# Antibody contacts along the strand edges of a small heat shock protein domain

A protein surface that mixes charged side chains, nonpolar patches and exposed backbone poses a difficult chemical problem. A binder must displace water from the nonpolar parts while supplying partners for the polar groups it buries. The SHSP domain-containing protein from Candidatus Magasanikbacteria presents such a surface, formed by β-strands, an acidic loop and a short helix.

Target sequence: MAHPYLFDNQNRVESLSDIVGEGELPVDVAETPDTLIVVAPIPGVDPDKIEIHLDGDVLTIRGSRTRELVKTAEHFYSEECFWGDFSRSVILPVEVKADEAEARFKNGMLTLTIPKQTKSHHIPIVVVDEE

Starting antibody Fv: VH: QVQLVQSGAEVKKPGSSVKVSCKASGGSFGSAVISWVRQAPGQGLEWMGGIDLNRGTTNYAQKFQGRVTITADESTSTAYMELSSLRSEDTAVYYCARENSLKGLSGRNLIWGQGTMVTVSS VL: DIQMTQSPSTLSASVGDRVTITCRASQSIDDDLAWYQQKPGKAPKLLIYKASNLKSGVPSRFSGSGSGTEFTLTISSLQPDDFATYYCQQRESYPYTFGGGTKVEIK

The two are predicted to dock like this:
């Protein structure tokens, strides 16, 4: 869920996105031996409006979701979906080849695949190579 | 790392067609835009068109509209550019180039093929 | 179509010189400009993307600047390996047009 909570409660500020009024995009970060994979739900978002910034080890994803129904709705009985600007910044756990990053959008899901600088193994070499 | 390998040089007669292939290895083919750029001898670079595999769309420069067809086969990771009604002015090196379709990634991992010389002579 | 006017068309410089190449767009392209290096018989090579971002592996003597309609590529201290032709390309909208090129000749 990108942005579940903006309470009428001035005491709840839990992220930078709360402070600036942006929703927080949920992400999964996973890896294979060769790649880092980031998956994010972006239903209702124009792929051309998604901004992806990879600076050093910081990945930032920004986008916006516009509610078209608002133009014709007279009254809302429930408003739980997030509409408006959202973002997520994450520190990547491994060094990556940023220039080889690739993104795919299908079925409302963004998949970002970034090759690693150094391949990792199923069993961490650190366990074997500790001093 | 992504690599693009193009088909070999061709010699064609005026009025015929040429179809140049561009095979990608590495990377995700389905998330790419494959563009075609040509360069006549001693001349600059000229963008011809491209296919966005993520969106399933094509775009052509107006100069080539009606003569160029760009297609792709995802099962072989190969894009094709076909230019019809060839003229001597179409003598050029034809390049394919690969980039990502999403804003923010576009251009930063652009990779070029080695080029294909097409000579149109009678 | 967005026209890209690149200047100069040819320049001669000595090793160690500072070289500046300019590119002007017929309308605003924000920062959606790329710079390429091309050596004879070779495919173009990306140097700079989004006007000012140096591609990984490109020497730091290369830099790009500008936004809107006017852009520059700078080589701070020309090296023998920098003999080549340089192109700009706008990537704001289709068709992604190129500048006419600048041939850099080393004395």
């Amino acid at each position: 869920m990108a942005h579940p909570y903006l309470f009428d409660n001035q005491n709840r500020v839990e992220s930078l996105s709360d402070i600036v009024g942006e929703g927080e995009l949920p992400v999964d970060v996973a890896e294979t031996p060769d790649t880092l994979i980031v998956v994010a739900p972006i239903p209702g978002v124009d792929p051309d409006k998604i901004e992806i910034h990879l600076d050093g080890d910081v990945l930032t994803i920004r986008g916006s979701r516009t509610r078209e129904l608002v133009k014709t709705a007279e009254h809302f009985y429930s408003e739980e979906c997030f509409w408006g600007d959202f973002s997520r910044s994450v520190i990547l756990p491994v060094e990556v080849k940023a220039d080889e990053a690739e993104a795919r959008f299908k079925n409302g899901m963004l998949t970002l695949t970034i090759p690693k600088q150094t391949k990792s193994h199923h069993i961490p070499i650190v366990v074997v190579d500790e001093e | 790392q992504v690599q693009l390998v193009q088909s070999g040089a061709e010699v064609k007669k005026p009025g015929s067609s040429v179809k140049v292939s561009c095979k990608a290895s590495g990377g995700s083919f389905g998330s790419a835009v494959i563009s075609w750029v040509r360069q006549a001898p001693g001349q600059g670079l000229e963008w011809m068109g491209g296919i966005d595999l993520n969106r399933g769309t094509t775009n052509y420069a107006q100069k080539f509209q009606g003569r160029v067809t760009i297609t792709a086969d995802e099962s072989t990771s190969t894009a094709y550019m076909e230019l019809s009604s060839l003229r001597s002015e179409d003598t050029a090196v034809y390049y394919c180039a690969r980039e990502n379709s999403l804003k923010g990634l576009s251009g930063r991992n652009l990779i070029w093929g080695q080029g294909t010389m097409v000579t149109v002579s009678s | 179509d967005i026209q890209m006017t690149q200047s100069p068309s040819t320049l001669s410089a000595s090793v160690g010189d500072r070289v500046t190449i300019t590119c002007r767009a017929s309308q605003s392209i924000d920062d959606d400009l790329a710079w390429y290096q091309q050596k004879p018989g070779k495919a173009p090579k990306l140097l700079i993307y989004k006007a000012s971002n140096l591609k990984s592996g490109v020497p730091s003597r290369f830099s790009g600047s500008g936004s809107g309609t006017e852009f520059t590529l700078t080589i701070s201290s020309l090296q023998p390996d920098d003999f080549a032709t340089y192109y700009c390309q706008q990537r704001e909208s289709y068709p992604y047009t190129f500048g006419g090129g600048t041939k850099v000749e080393i004395k």

HC and LC denote the antibody's heavy and light chains, each numbered sequentially rather than by an antibody scheme. Every mutant is compared with the parent, the best design at that point. All structures and binding effects are computed, and experiments would be needed to confirm them.

In the starting model, HC Leu102 and Leu105 of CDR-H3 cover nonpolar target residues, including Pro47, Ile52 and Ala103. Around them, HC Arg55 forms a salt bridge with target Asp48, HC Arg98 with target Glu102, and both HC Arg108 and LC Lys55 with target Asp99.

## CDR-H3 beside target Ala101 to Ala103

The first mutant combines HC G104D and N109D, and its predicted binding is weaker. In the parent, HC Gly104 grazes target Ile52, while HC Asn109 hydrogen-bonds to the backbone of target Ala101. The mutant cannot be placed reliably. Two added carboxylates may be unwelcome on an acidic surface, but their effects cannot be separated.

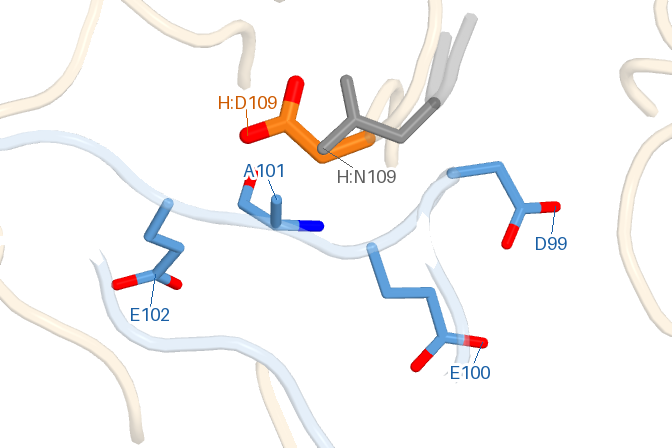
HC N109D near target Asp99 to Glu102, with the old side chain in gray, the new one in orange and target residues in blue. Each close-up shows one of several predicted models, with close polar atoms joined by dashes; only those that persist from model to model count as bonds in the text.

HC N100D also gives a poorer predicted binder. The original asparagine lies at the margin of target Ala101, Glu102 and Ala103, and no dependable structure emerges with aspartate. The change preserves size but removes the amide hydrogen-bond donor, perhaps leaving a charge where the short side chain cannot find a partner.

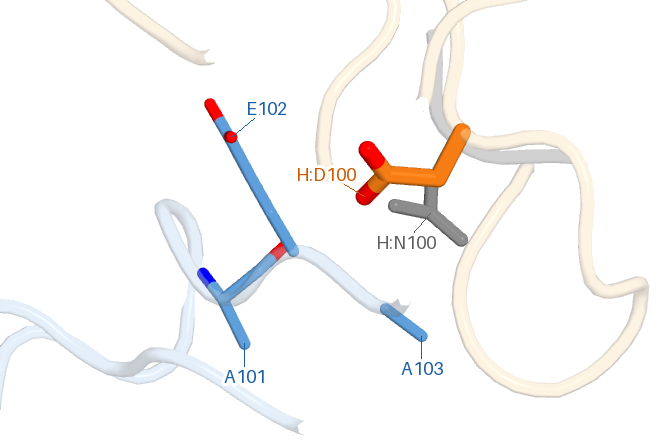
HC N100D beside target Ala101, Glu102 and Ala103.

With HC N100L, computed binding again goes down. Leucine replaces the lightly touching amide with hydrocarbon, and the resulting binding geometry is uncertain. One inference is that this position needs a polar group, although the parent's sparse contacts offer little evidence.

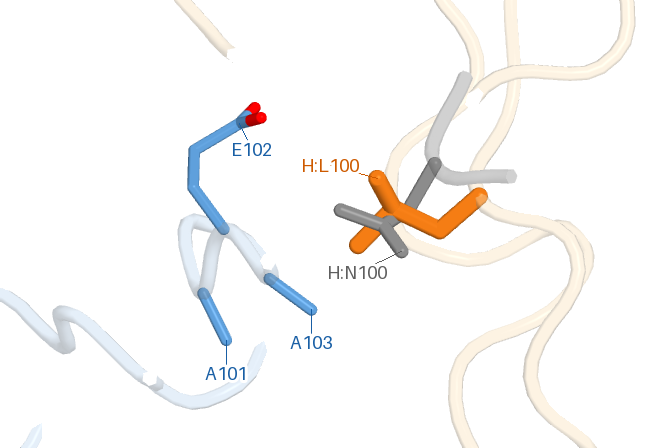
HC N100L with target residues Ala101 to Ala103.

## CDR-H1 and the rim from target Asp99 to Arg104

Pairing HC S31T with R108I leaves predicted binding about the same. In the parent, HC Ser31 hydrogen-bonds to target Glu102 and rests against target Arg104, and HC Arg108 pairs with target Asp99. Threonine retains a hydroxyl, whereas isoleucine cannot form a salt bridge. That bridge may therefore be dispensable, though the mutant's placement is too doubtful to exclude compensation between the changes.

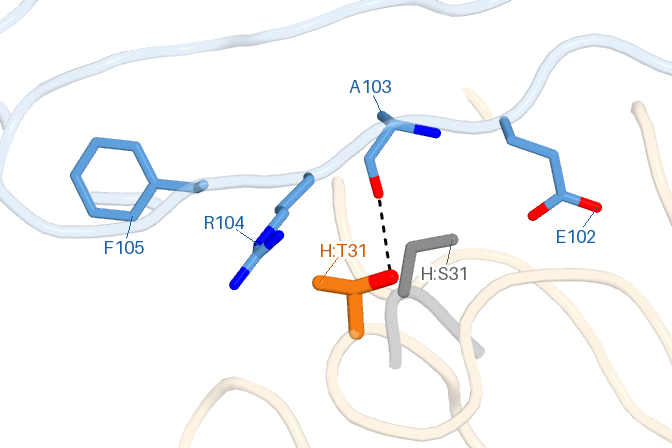
HC S31T near target Glu102, Ala103, Arg104 and Phe105.

HC G27K has essentially no predicted effect. Like the glycine, the lysine only brushes target Glu102, so the opposite charges yield no salt bridge. HC Ser28 and Ser31 lose their hydrogen bonds to that glutamate, and HC Leu105 leaves target Ala101. Meanwhile HC Asn109 gains a hydrogen bond to target Glu102, and LC Lys55 settles against target Asp99. These exchanges appear to cancel.

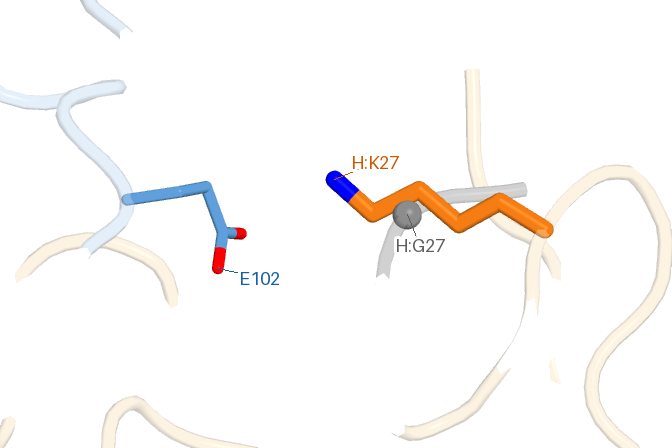
HC G27K and target Glu102, with the old binder superimposed on the new pose.

Together, HC S28Y and R108V are predicted to strengthen binding. HC Tyr28 keeps the backbone hydrogen bond to target Glu102 and adds contact with target Arg104, a plausible partner for an aromatic ring. HC Val108 gives up the salt bridge and instead lies against target Asp99 and Ala101.

Neighbouring contacts shift as well. HC Asn100 hydrogen-bonds to the backbone of target Ala101, and HC Asn109 to that of target Asp99 and Glu100. HC Ser31 loses its hydrogen bond to target Glu102, and HC Leu105 withdraws from target Ala101 and Glu102. Closer backbone pairing may outweigh these losses, but neither change can be credited alone. Both are carried forward in the new parent.

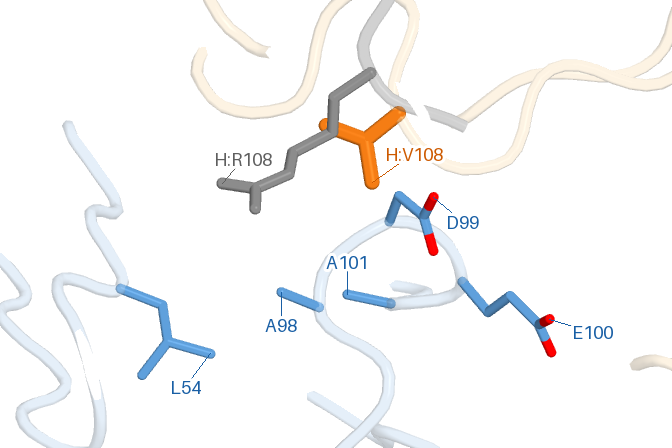
HC R108V among target Leu54 and Ala98 to Ala101.

## CDR-H3 from the acidic loop to target Ile52

The predicted effect of HC N109S is negative. In the parent, HC Asn109 makes a backbone-to-backbone hydrogen bond with target Asp99, contacts target Glu100 and bonds to its backbone, and also bonds to target Glu102. Serine merely skims target Asp99 and Ala101, and the salt bridge from LC Lys55 to target Asp99 disappears. The shorter side chain probably cannot sustain the network that holds this loop.

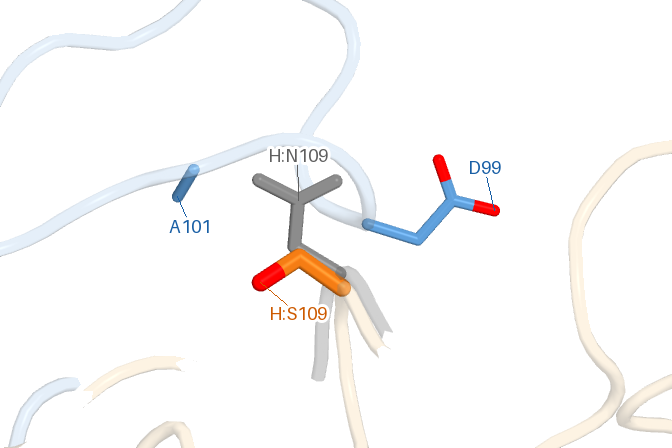
HC N109S near target Asp99 and Ala101, with the old binder overlaid on the new pose.

HC N100H is predicted to weaken binding. The asparagine now bonds to the backbones of target Ala101 and Ala103. Histidine keeps the bond to Ala103 and the contact with target Glu102, but not the bond to Ala101. HC Asn54 also loses its backbone partner at target Phe105, although HC Asn109 gains contact with target Asp99. A rigid ring may fit less readily along this strand.

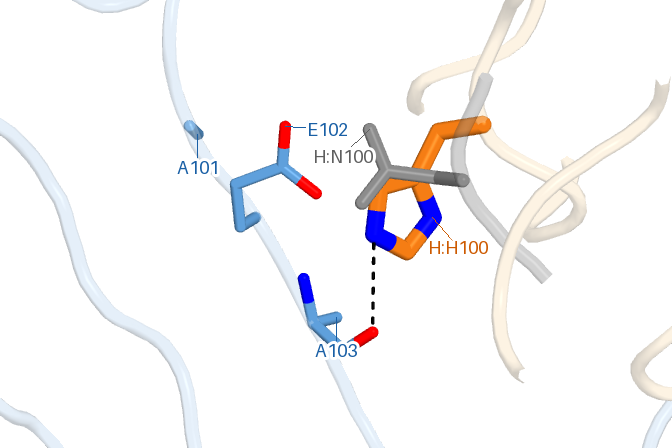
HC N100H alongside target Ala101, Glu102 and Ala103.

Computed binding goes down with HC K103H. The lysine lies against target Asp48, whereas histidine contacts target Glu51. HC Arg55 moves closer against target Asp48, but HC Ser31 leaves target Arg104 and HC Asn54 loses its bond to the backbone of target Phe105. Since histidine is mostly neutral, the loss of positive charge near acidic residues is a plausible cause.

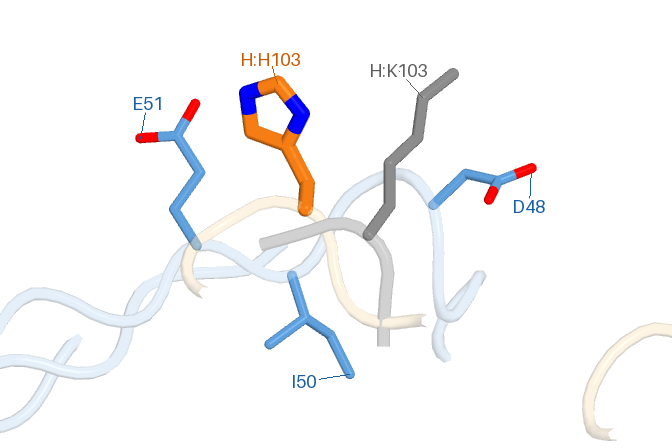
HC K103H near target Asp48, Ile50 and Glu51.

For HC G104S, predicted binding is stronger. Glycine makes only glancing contact with target Ile50 and Ile52, while serine sits against target Glu51 and hydrogen-bonds to the backbone of target Ile52. A small, neutral, polar residue seems able to satisfy this strand edge without crowding it. The change joins the parent.

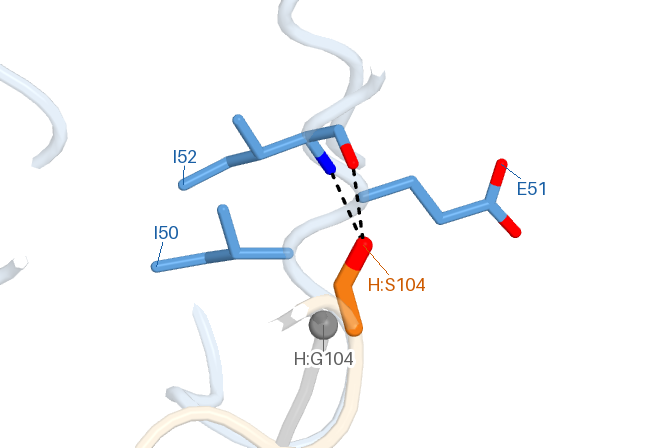
HC G104S beside target Ile50, Glu51 and Ile52.

## The cleft between target Ile50 and Phe105

HC N100E yields a better predicted binder and is carried forward. Glutamate lies along target Glu102 and preserves the hydrogen bond to the backbone of target Ala103, though the bond to target Ala101 is lost. Nearby, HC Ser101 gains contact with target Phe105, and HC Leu102 with target Ile50.

The benefit may come from better seating of the loop. Charge alone is a poor explanation, because the neighbouring target residue is acidic and aspartate lowered computed binding, albeit in an earlier parent. A longer, flexible polar chain may be accommodated in a way that aspartate, leucine and histidine are not.

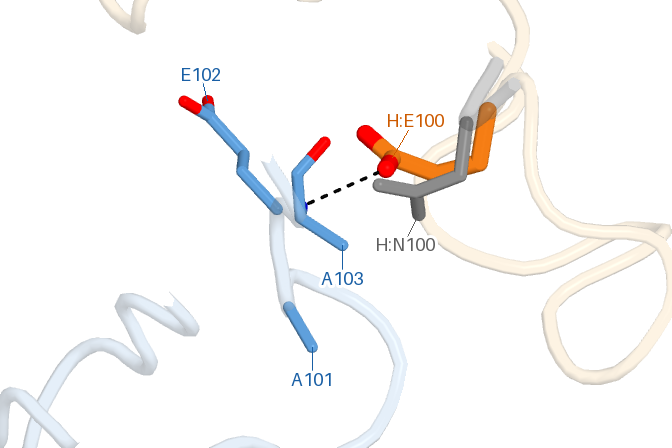
HC N100E against target Ala101, Glu102 and Ala103.

With HC L102I, predicted binding is much weaker. Leucine contacts target Pro47, Ile50, Ala103 and Phe105, and isoleucine exchanges Pro47 for Ile52. HC Ser101 leaves target Phe105, and HC Val108 leaves target Ala101. HC Asn109 still touches target Asp99 but trades its backbone bond there for one to target Ala101. As the two side chains are isomers, shape is the likely cause: branching next to the backbone may displace the loop.

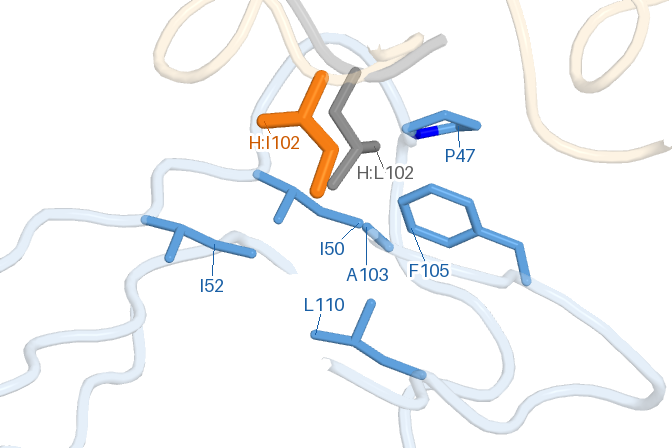
HC L102I among target Pro47, Ile50, Ile52, Ala103, Phe105 and Leu110.

The combination of HC S31Y and L102G has a strongly negative predicted effect. Tyrosine introduces bulk where serine touched target Arg104, and glycine removes the side chain that filled the nonpolar cleft. No trustworthy complex is obtained. An emptied cleft would fit the sensitivity seen with isoleucine, but the tyrosine may also contribute.

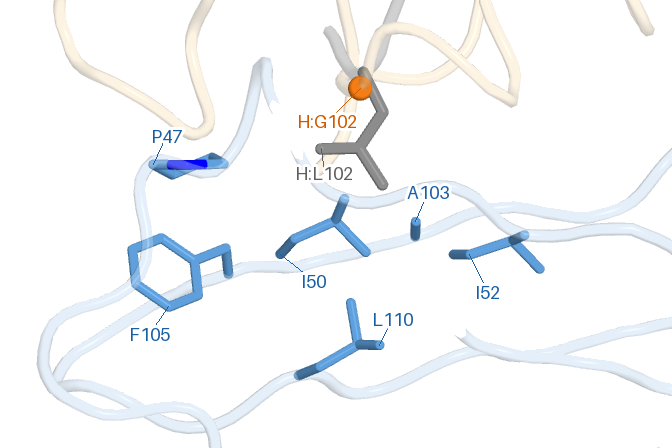
HC L102G in the region of target Pro47, Ile50, Ile52, Ala103, Phe105 and Leu110.

HC K103M makes a far poorer predicted binder. The lysine is only in slight contact with target Asp48 in this parent, and the mutant's orientation is unresolved, so contacts do not explain the size of the drop. Methionine and histidine both give up lysine's full positive charge, which suggests a role for longer-range attraction to the acidic surface.

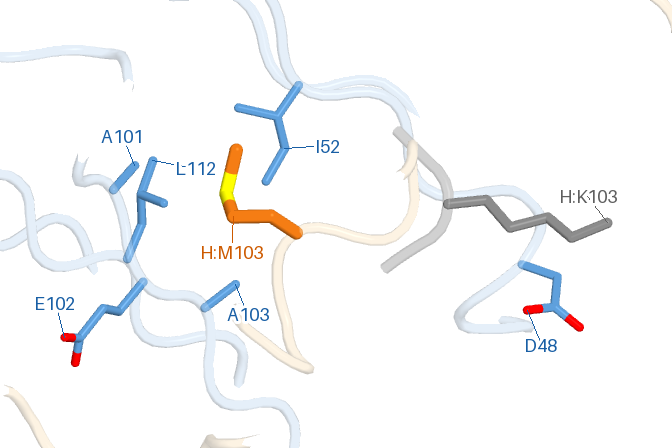
HC K103M superimposed on the parent's pose, with target Asp48, Ile52, Ala101 to Ala103 and Leu112.

Computed binding falls sharply with HC S104L. The serine touches target Glu51 and bonds to the backbone of target Ile52, whereas leucine produces no credible arrangement. A bulky side chain without a hydroxyl probably crowds the strand edge and leaves its backbone unsatisfied.

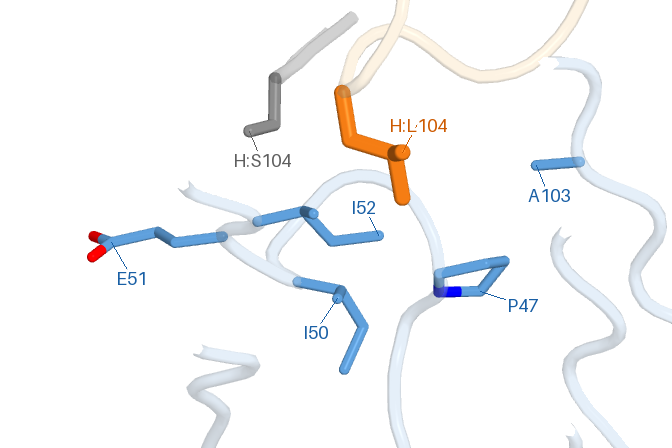
HC S104L near target Pro47, Ile50, Glu51, Ile52 and Ala103.

## The interface as a whole

The best design carries HC S28Y, N100E, G104S and R108V, with the LC unchanged. Its predicted binding is much stronger than that of the starting antibody, although the modelled interface is only moderately certain.

Final antibody Fv: VH: QVQLVQSGAEVKKPGSSVKVSCKASGGYFGSAVISWVRQAPGQGLEWMGGIDLNRGTTNYAQKFQGRVTITADESTSTAYMELSSLRSEDTAVYYCAREESLKSLSGVNLIWGQGTMVTVSS VL: DIQMTQSPSTLSASVGDRVTITCRASQSIDDDLAWYQQKPGKAPKLLIYKASNLKSGVPSRFSGSGSGTEFTLTISSLQPDDFATYYCQQRESYPYTFGGGTKVEIK

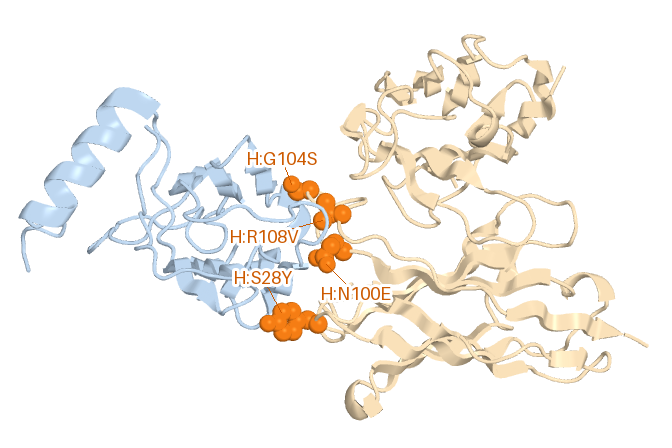
The final complex, with the target in pale blue, the binder in pale orange and the side chains that differ from the start as orange spheres.

The predictions favor a nonpolar centre flanked by hydrogen bonds to the target's backbone. HC Leu102 fills the cleft formed by target Pro47, Ile50, Ala103 and Phe105, with HC Leu105 covering target Ile52. On one side, HC 104 suits a small polar residue, serine, that bonds to target Ile52. On the other, glutamate at HC 100 meets the backbone of target Ala103, and asparagine at HC 109 ties down target Asp99, Glu100 and Glu102. HC Tyr28 and Val108 are favored as a pair.

At the rim, the model retains salt bridges from HC Arg55, HC Arg98 and LC Lys55 to target Asp48, Glu102 and Asp99, respectively, and the predictions favor keeping lysine at HC 103. Extra positive charge is not automatically useful, as HC 27 shows. The computed results argue against β-branching at HC 102, bulk at HC 104, shortening HC 109, uncharged replacements at HC 103, aspartate, leucine or histidine at HC 100, and paired aspartates at HC 104 and 109.